# Reading a nanobody interface on a Campylobacter monooxygenase

Our target is an antibiotic biosynthesis monooxygenase from Campylobacter, or possibly one domain of it.

Target sequence: MIVVMNKFNIKNEFVDEFIERWKNRNSYLSSVDGFVEFHLLKASPETNYCVVSSFVKWQNFKSFENWTKSNEFKKAHANAGETAHMHFKNANLEIYEVVI

Starting nanobody (VHH) sequence: DVQLVESGGGLVNPGGSLRLSCAASGRTSDVPIMGWFRQAPGKEREFVVAILGFLGINDAVSLEGRFTISRDNAKNTVYLQINSLRPEDTAVYYCASGRVVYGGSFSDDNYVAYWGQGTLVTVSS

Here is the predicted structure of the unmutated complex.
């Protein structure tokens, strides 16, 4: 079992809009094989940005990898460029093994 | 074993664009991360961008949005689109593939298992 976090660094003025886009997004995640759970996490803001992170638990790395290769993933990310102006700096992707 | 073959390098004018390709063959399933590094004359090799499936993994070099990675699954090929080229982008560009490292950053070369031969990009000054 693994956790994948994609930590976005969102300009403070766009945080609420960025979160709303996630709420309205059709990710197809709930129907993907090996998907366990999803959360969108919000940190306390820094001076110029706030960390907003996806948190996704997968049964194993192979299930996550298969999703990143799928047409469903491509569809869910087709409009990702529309939010480019909202980012203060590049996202940080982190992957962890669940040990307990 | 995995073989990585880069193509698409060449001479371009400042402000121009170039698309690099990296065709992968062999046991690519064991090294699911593909990416690009570059080495300018007299400098150390630096990370540019990587991809896992269709998920892009960006770093500081790609901050200005000038470098975009994409993938063609049918051809087992990864592309690097370089826009608004500057003389400081002159470098040998290397395709790389590697394994996932848990808890780590993908912006260094510790995950890299295979390197391509490199393709030269020259931006005229």
């Amino acid at each position: 079992m693994i956790v994948v976090m994609n930590k976005f660094n969102i300009k403070n003025e766009f945080v609420d809009e960025f979160i709303e886009r996630w709420k309205n997004r059709n990710s197809y995640l709930s129907s993907v094989d090996g998907f366990v759970e999803f959360h969108l996490l919000k940190a306390s803001p820094e001076t110029n940005y706030c960390v907003v992170s996806s948190f996704v638990k997968w049964q194993n790395f192979k299930s996550f990898e298969n999703w990143t290769k799928s047409n469903e993933f491509k569809k869910a990310h087709a409009n990702a460029g529309e939010t480019a102006h909202m980012h203060f700096k590049n996202a940080n992707l982190e992957i962890y093994e669940v040990v307990i | 074993d995995v073989q990585l073959v880069e193509s698409g390098g060449g001479l371009v004018n400042p402000g121009g664009s170039l698309r690099l390709s990296c065709a992968a063959s062999g046991r690519t399933s064991d090294v699911p991360i593909m990416g690009w590094f570059r080495q300018a004359p007299g400098k150390e090799r630096e990370f540019v961008v990587a991809i896992l499936g269709f998920l892009g993994i960006n770093d500081a070099v790609s901050l200005e949005g000038r470098f975009t990675i994409s993938r063609d699954n049918a051809k087992n090929t990864v592309y690097l689109q370089i826009n608004s080229l500057r003389p400081e982008d002159t470098a040998v560009y290397y395709c790389a593939s590697g394994r996932v490292v848990y808890g780590g950053s993908f912006s260094d070369d510790n995950y890299v298992a295979y390197w391509g031969q490199g393709t030269l990009v020259t931006v005229s000054s």

Residues are numbered sequentially along each chain, without an antibody numbering scheme. The site joins a helical stretch of the target, from Phe61 to Lys74, to a strand carrying Leu93, Ile95 and Tyr96. The binder's Pro32 in CDR1 meets the helical side, while CDR2 and CDR3 each touch both helix and strand.

Every structure and outcome here is a computed prediction, untested by experiment. Each trial mutates the best design so far, which we call the parent sequence.

## p.Leu52Trp

Is p.Leu52Trp predicted to be favourable or unfavourable for binding? Unfavourable. The binder's Leu52, in CDR2, rests against target Phe61 and Phe64. Tryptophan keeps both and reaches Leu93 and Ile95, but the pose shifts: new contacts form elsewhere, while binder Leu55 loses target Leu93. The indole is probably too bulky to fit without displacing its neighbours.

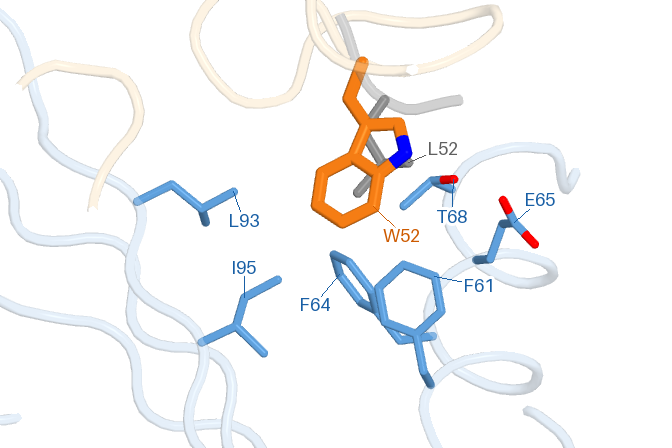
Close-up of p.Leu52Trp near target Phe61, Phe64, Leu93 and Ile95, with the old side chain gray, the new one orange and target residues blue. Throughout, dashed lines are the polar contacts of just the one model drawn; some don't hold up in repeat predictions, and the text doesn't count them.

## p.Gly53Ser

How would you characterise the predicted binding of p.Gly53Ser? Impaired. The binder's Gly53, in CDR2, only grazes target Thr68 and Lys69. Serine presses against both and hydrogen-bonds to Thr68, which looks like a gain. Perhaps the loop needs glycine's small size or backbone freedom more than that bond.

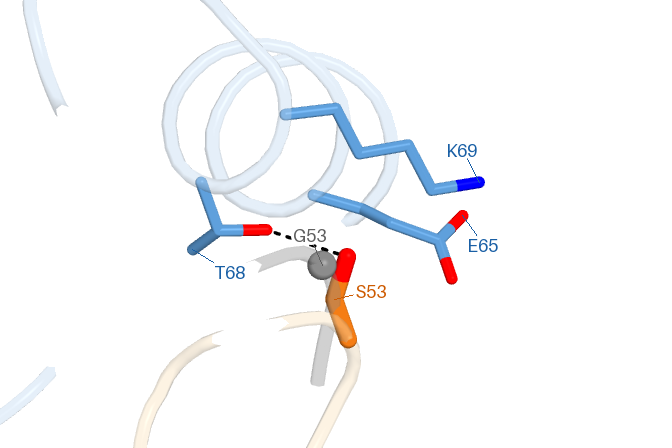
Close-up of p.Gly53Ser beside target Glu65, Thr68 and Lys69.

## p.Phe54Arg

Can p.Phe54Arg out-bind the parent sequence in the model? No, it roughly ties. The binder's Phe54, in CDR2, lies against target Lys69, Phe73 and Lys74, and its backbone hydrogen-bonds to that of Thr68. Arginine keeps the bond, Phe73 and Lys74, and trades Lys69 for packing against Thr68. Its long stem may stand in for the ring, though its charge sits near the like-charged Lys74. The parent sequence stays.

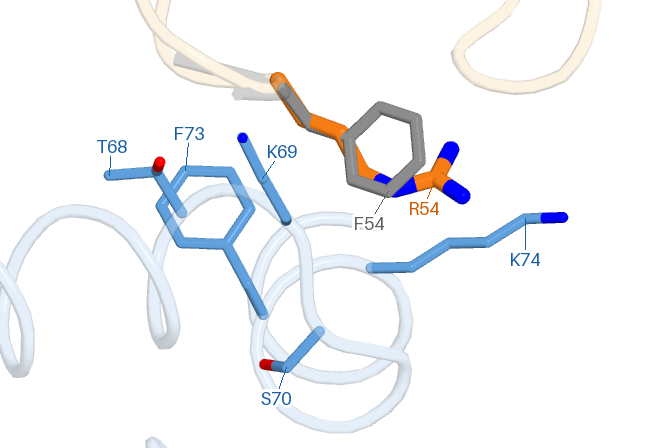
Close-up of p.Phe54Arg among target Thr68, Lys69, Phe73 and Lys74.

## p.Phe54Pro+p.Gly103Val

Say we engineer in p.Phe54Pro+p.Gly103Val: gain, loss or no real change in predicted binding? A large loss, and the model cannot place the binder reliably. Both original residues make backbone hydrogen bonds, Phe54 to target Thr68 and Gly103, in CDR3, to target Ile95. Proline lacks an amide hydrogen and valine may crowd the strand, so either could be responsible.

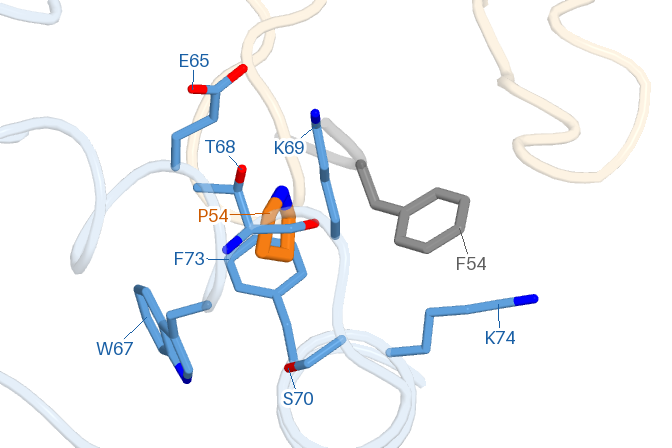
Close-up of p.Phe54Pro, laid onto the parent sequence's pose, near target Thr68, Lys69, Phe73 and Lys74.

## p.Leu52Asn

Would p.Leu52Asn be a predicted step backward? Yes, a long one, leaving no trustworthy pose. Asparagine is close to leucine in size, but puts a polar amide where the binder meets the rings of target Phe61 and Phe64. Together with the tryptophan result, this suggests that the position needs both hydrophobicity and moderate size.

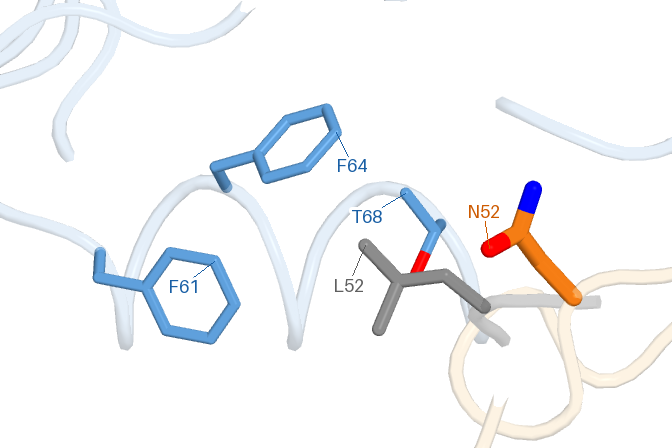
Close-up of p.Leu52Asn with target Phe61, Phe64 and Thr68.

## p.Gly56Ile+p.Val112Tyr

Does the model find p.Gly56Ile+p.Val112Tyr favourable or unfavourable? Favourable, and this becomes the parent sequence. Neither binder position, 56 in CDR2 or 112 in CDR3, holds a steady contact with the target before or after, so contacts do not explain the gain. The larger side chains might support the loops, but we cannot credit either mutation alone.

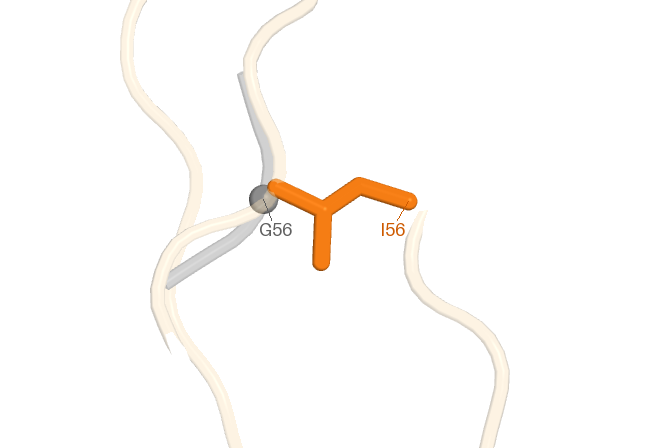
Close-up of p.Gly56Ile, with no target residue near enough to draw.

## p.Gly53Asn+p.Phe54Trp

What is the expected binding outcome of p.Gly53Asn+p.Phe54Trp? Impaired binding. Like serine, the binder's Asn53 hydrogen-bonds to target Thr68 and leans on Thr68 and Lys69, while Trp54 keeps the phenylalanine's contacts. Elsewhere, binder Pro32 and Leu52 lose target Phe61, and binder Val100 loses Ile95. Extra bulk may lever the binder off this hydrophobic patch, though the mutations' effects cannot be separated.

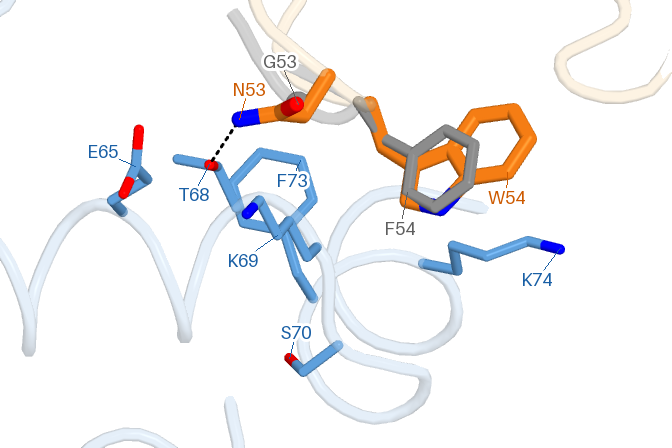
Close-up of p.Gly53Asn+p.Phe54Trp against target Thr68, Lys69, Phe73 and Lys74.

## p.Tyr111Asn

Is p.Tyr111Asn predicted to out-bind the parent sequence? Yes, and it is carried forward alongside Ile56 and Tyr112. Binder position 111, in CDR3, has no lasting target contact as either tyrosine or asparagine. The binder's Pro32 does gain a contact with target Glu65, so a small adjustment of the loops is plausible, but the contacts give no direct explanation.

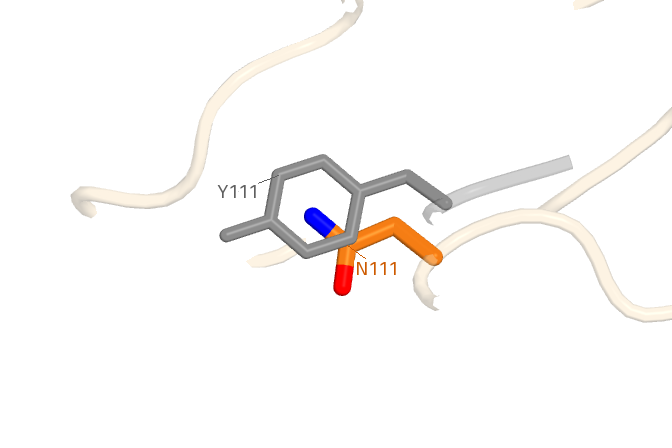
Close-up of p.Tyr111Asn, with no target residue within drawing range.

## p.Leu52Ile

Suppose we introduce p.Leu52Ile: does predicted binding rise, fall or hold? It holds, and the parent sequence keeps leucine. The binder's Ile52 still touches target Phe64, gives up Phe61 and gains a backbone hydrogen bond to Thr68. Unlike tryptophan or asparagine, it preserves both size and hydrophobicity, which probably explains the tolerance.

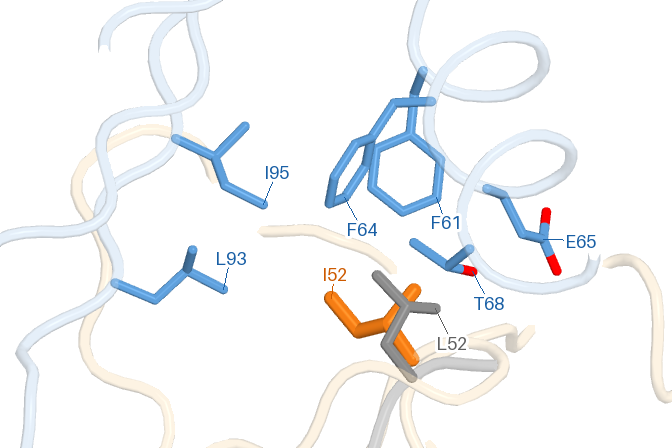
Close-up of p.Leu52Ile near target Phe61, Phe64 and Thr68.

## p.Tyr102Lys

Would p.Tyr102Lys set this binder back in the model? Yes, predicted binding worsens. In the parent sequence, Tyr102 of CDR3 spreads across target Ile2, Ile95, Tyr96 and Glu97. Lysine makes no steady contact, even with the oppositely charged Glu97. Binder Leu52 also exchanges target Phe61 for Thr68, and binder Leu55 loses Phe64. A broad ring seems to suit this surface better than a flexible, charged chain.

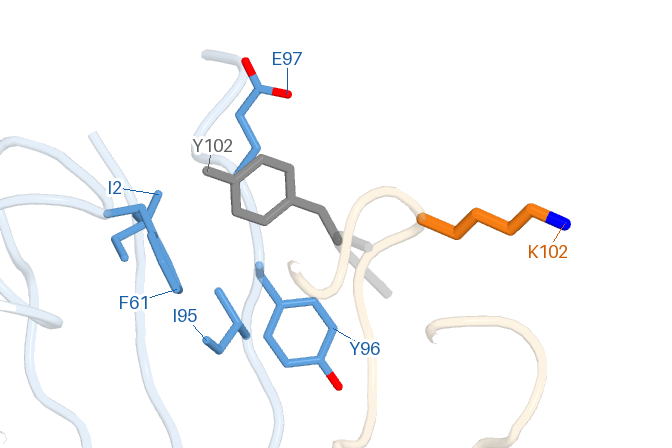
Close-up of p.Tyr102Lys by target Ile2, Ile95, Tyr96 and Glu97.

## p.Leu55Ser+p.Tyr102Arg

Should we expect p.Leu55Ser+p.Tyr102Arg to be favourable or unfavourable for binding? The prediction is strongly unfavourable, with no dependable pose. The binder's Leu55, in CDR2, bridges helix and strand through target Phe64, Thr68, Phe73 and Leu93. Serine is probably too small and polar for that job, and arginine again swaps the Tyr102 ring for a charge. Both may contribute.

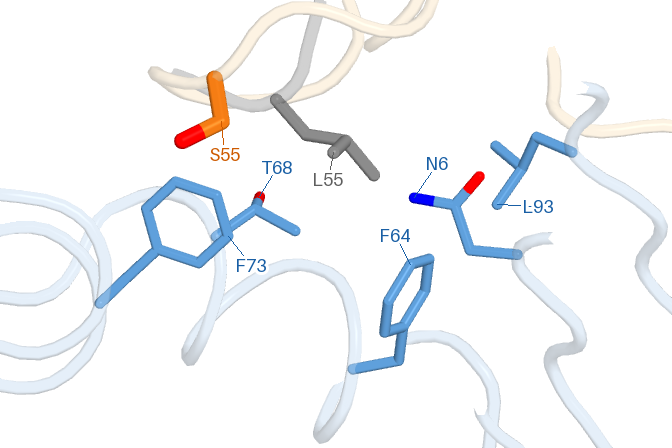
Close-up of p.Leu55Ser, overlaid on the parent sequence's pose, among target Phe64, Thr68, Phe73 and Leu93.

## p.Phe54Trp+p.Asn58Leu

How does p.Phe54Trp+p.Asn58Leu affect computed binding? It impairs it. The binder's Trp54 again keeps the phenylalanine's contacts. Its CDR2 neighbour Asn58 brushes target Ala91, Asn92 and Leu93, and leucine there no longer reaches Leu93. Binder Phe106 loses Leu93 too, while Leu52 gains target Glu65 and Thr68, hinting at a tilt away from the strand. Both Trp54 variants fare worse, but neither isolates it.

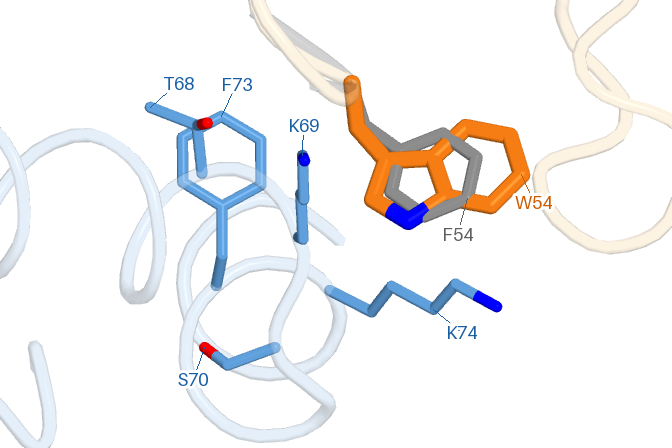
Close-up of p.Phe54Trp beside target Thr68, Lys69, Phe73 and Lys74.

## p.Pro32Trp+p.Phe54Leu

Can p.Pro32Trp+p.Phe54Leu beat the parent sequence on predicted binding? No, it falls far short. The binder's Pro32 touches target Phe61 and Glu65, whereas tryptophan keeps only Phe61. Binder Leu54 retains the backbone bond to Thr68 and contact with Phe73 and Lys74, but loses Lys69. Arginine lost Lys69 without a penalty, so that alone is an unlikely cause. Replacing the rigid proline may disturb CDR1, but this is not tested separately.

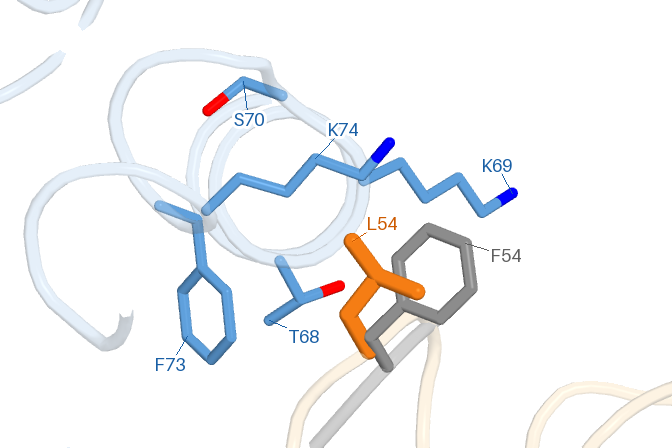
Close-up of p.Phe54Leu with target Thr68, Lys69, Phe73 and Lys74.

## p.Asp109Pro

Say we build in p.Asp109Pro: does the model show a gain, a loss or no real change? No real change, so it is not kept. Binder position 109, in CDR3, makes no steady target contact either way, and the loop apparently tolerates proline there. Binder Leu55 loses target Phe64 without evident cost.

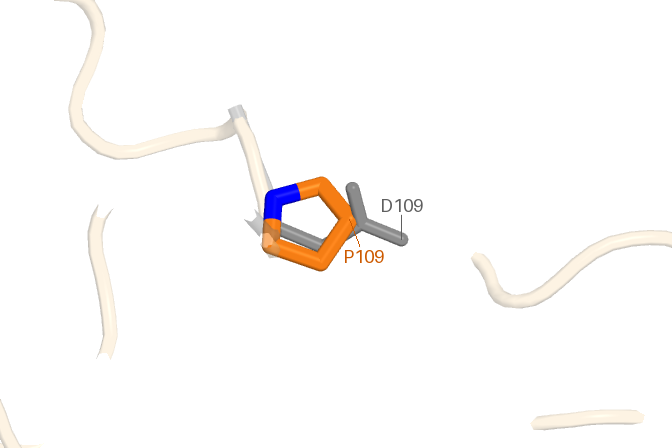
Close-up of p.Asp109Pro, with no target residue close enough to show.

## p.Asp59Glu

Would p.Asp59Glu be a step backward in predicted binding? No, more like standing still, and the parent sequence remains. The binder's Asp59, in CDR2, hydrogen-bonds to target Asn90 through both backbone and side chain. The longer glutamate keeps only the backbone bond, and binder Leu55 again loses target Phe64. The side-chain bond seems to contribute little, perhaps because water can replace it.

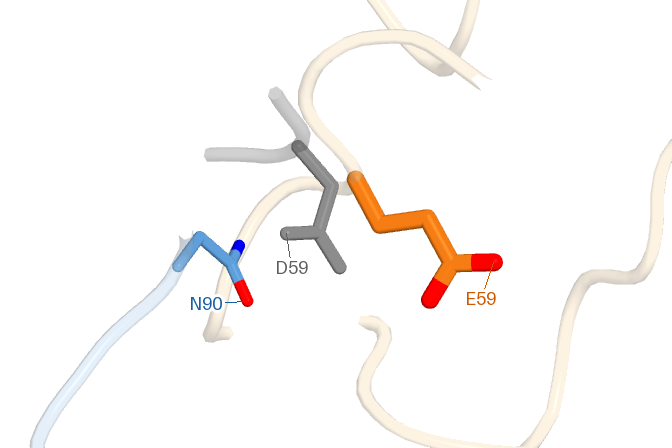
Close-up of p.Asp59Glu next to target Asn90.

## p.Gly103Pro+p.Phe106Tyr

Is p.Gly103Pro+p.Phe106Tyr favourable or unfavourable for modelled binding? Unfavourable, by a wide margin. The binder's Pro103 touches target Tyr96 but loses glycine's backbone hydrogen bond to Ile95. Further along CDR3, Tyr106 keeps the phenylalanine's contacts with target Leu93 and Ile95. The broken backbone pairing is the likelier cause, although a hydroxyl on that hydrophobic surface could also cost something.

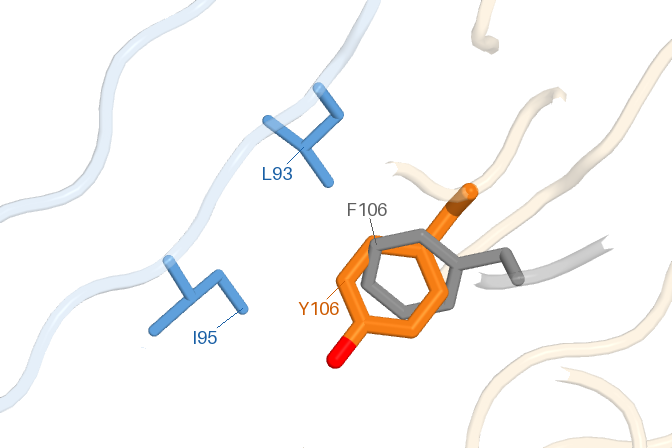
Close-up of p.Phe106Tyr against target Leu93 and Ile95.

## What this target wants from a binder

The best design carries p.Gly56Ile+p.Tyr111Asn+p.Val112Tyr. It is predicted to bind far better than the start, with moderate confidence in its interface.

Final sequence: DVQLVESGGGLVNPGGSLRLSCAASGRTSDVPIMGWFRQAPGKEREFVVAILGFLIINDAVSLEGRFTISRDNAKNTVYLQINSLRPEDTAVYYCASGRVVYGGSFSDDNNYAYWGQGTLVTVSS

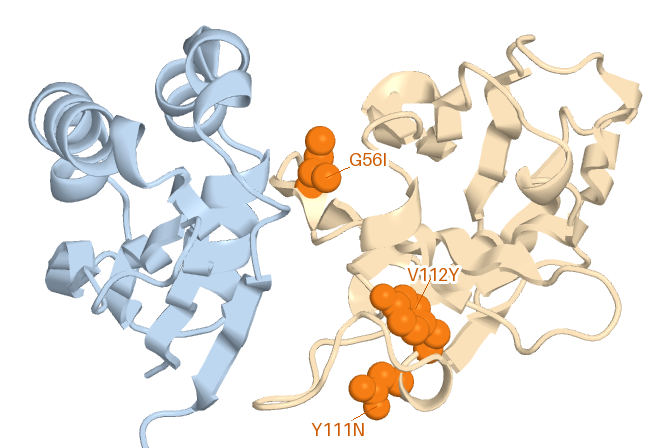
The whole final complex, with the target pale blue, the binder pale orange and side chains that differ from the start as orange spheres.

The predictions favour hydrophobic cover across the target's helices and strand. Binder position 52 suits leucine or isoleucine against target Phe64, and Leu55 spans target Phe64, Phe73 and Leu93. Pro32, Ile57, Val100 and Phe106 of the binder complete the cover over target Phe61, Leu93 and Ile95, although none is tested alone. Binder position 102 prefers tyrosine to a positive charge, while 54 accepts phenylalanine or arginine and 59 accepts either acid.

They also favour keeping the backbone bonds from binder position 54 to target Thr68 and from Gly103 to target Ile95, and leaving glycine at binder position 53. They argue against bulk or polarity at 52 and, less certainly because those mutations come in pairs, against proline or tryptophan at 54, tryptophan at 32, serine at 55 and replacing Gly103. Added contacts do not guarantee better predicted binding. The gains here come from loop positions with no steady target contact, so the predictions favour preserving the contact residues and varying the loops around them.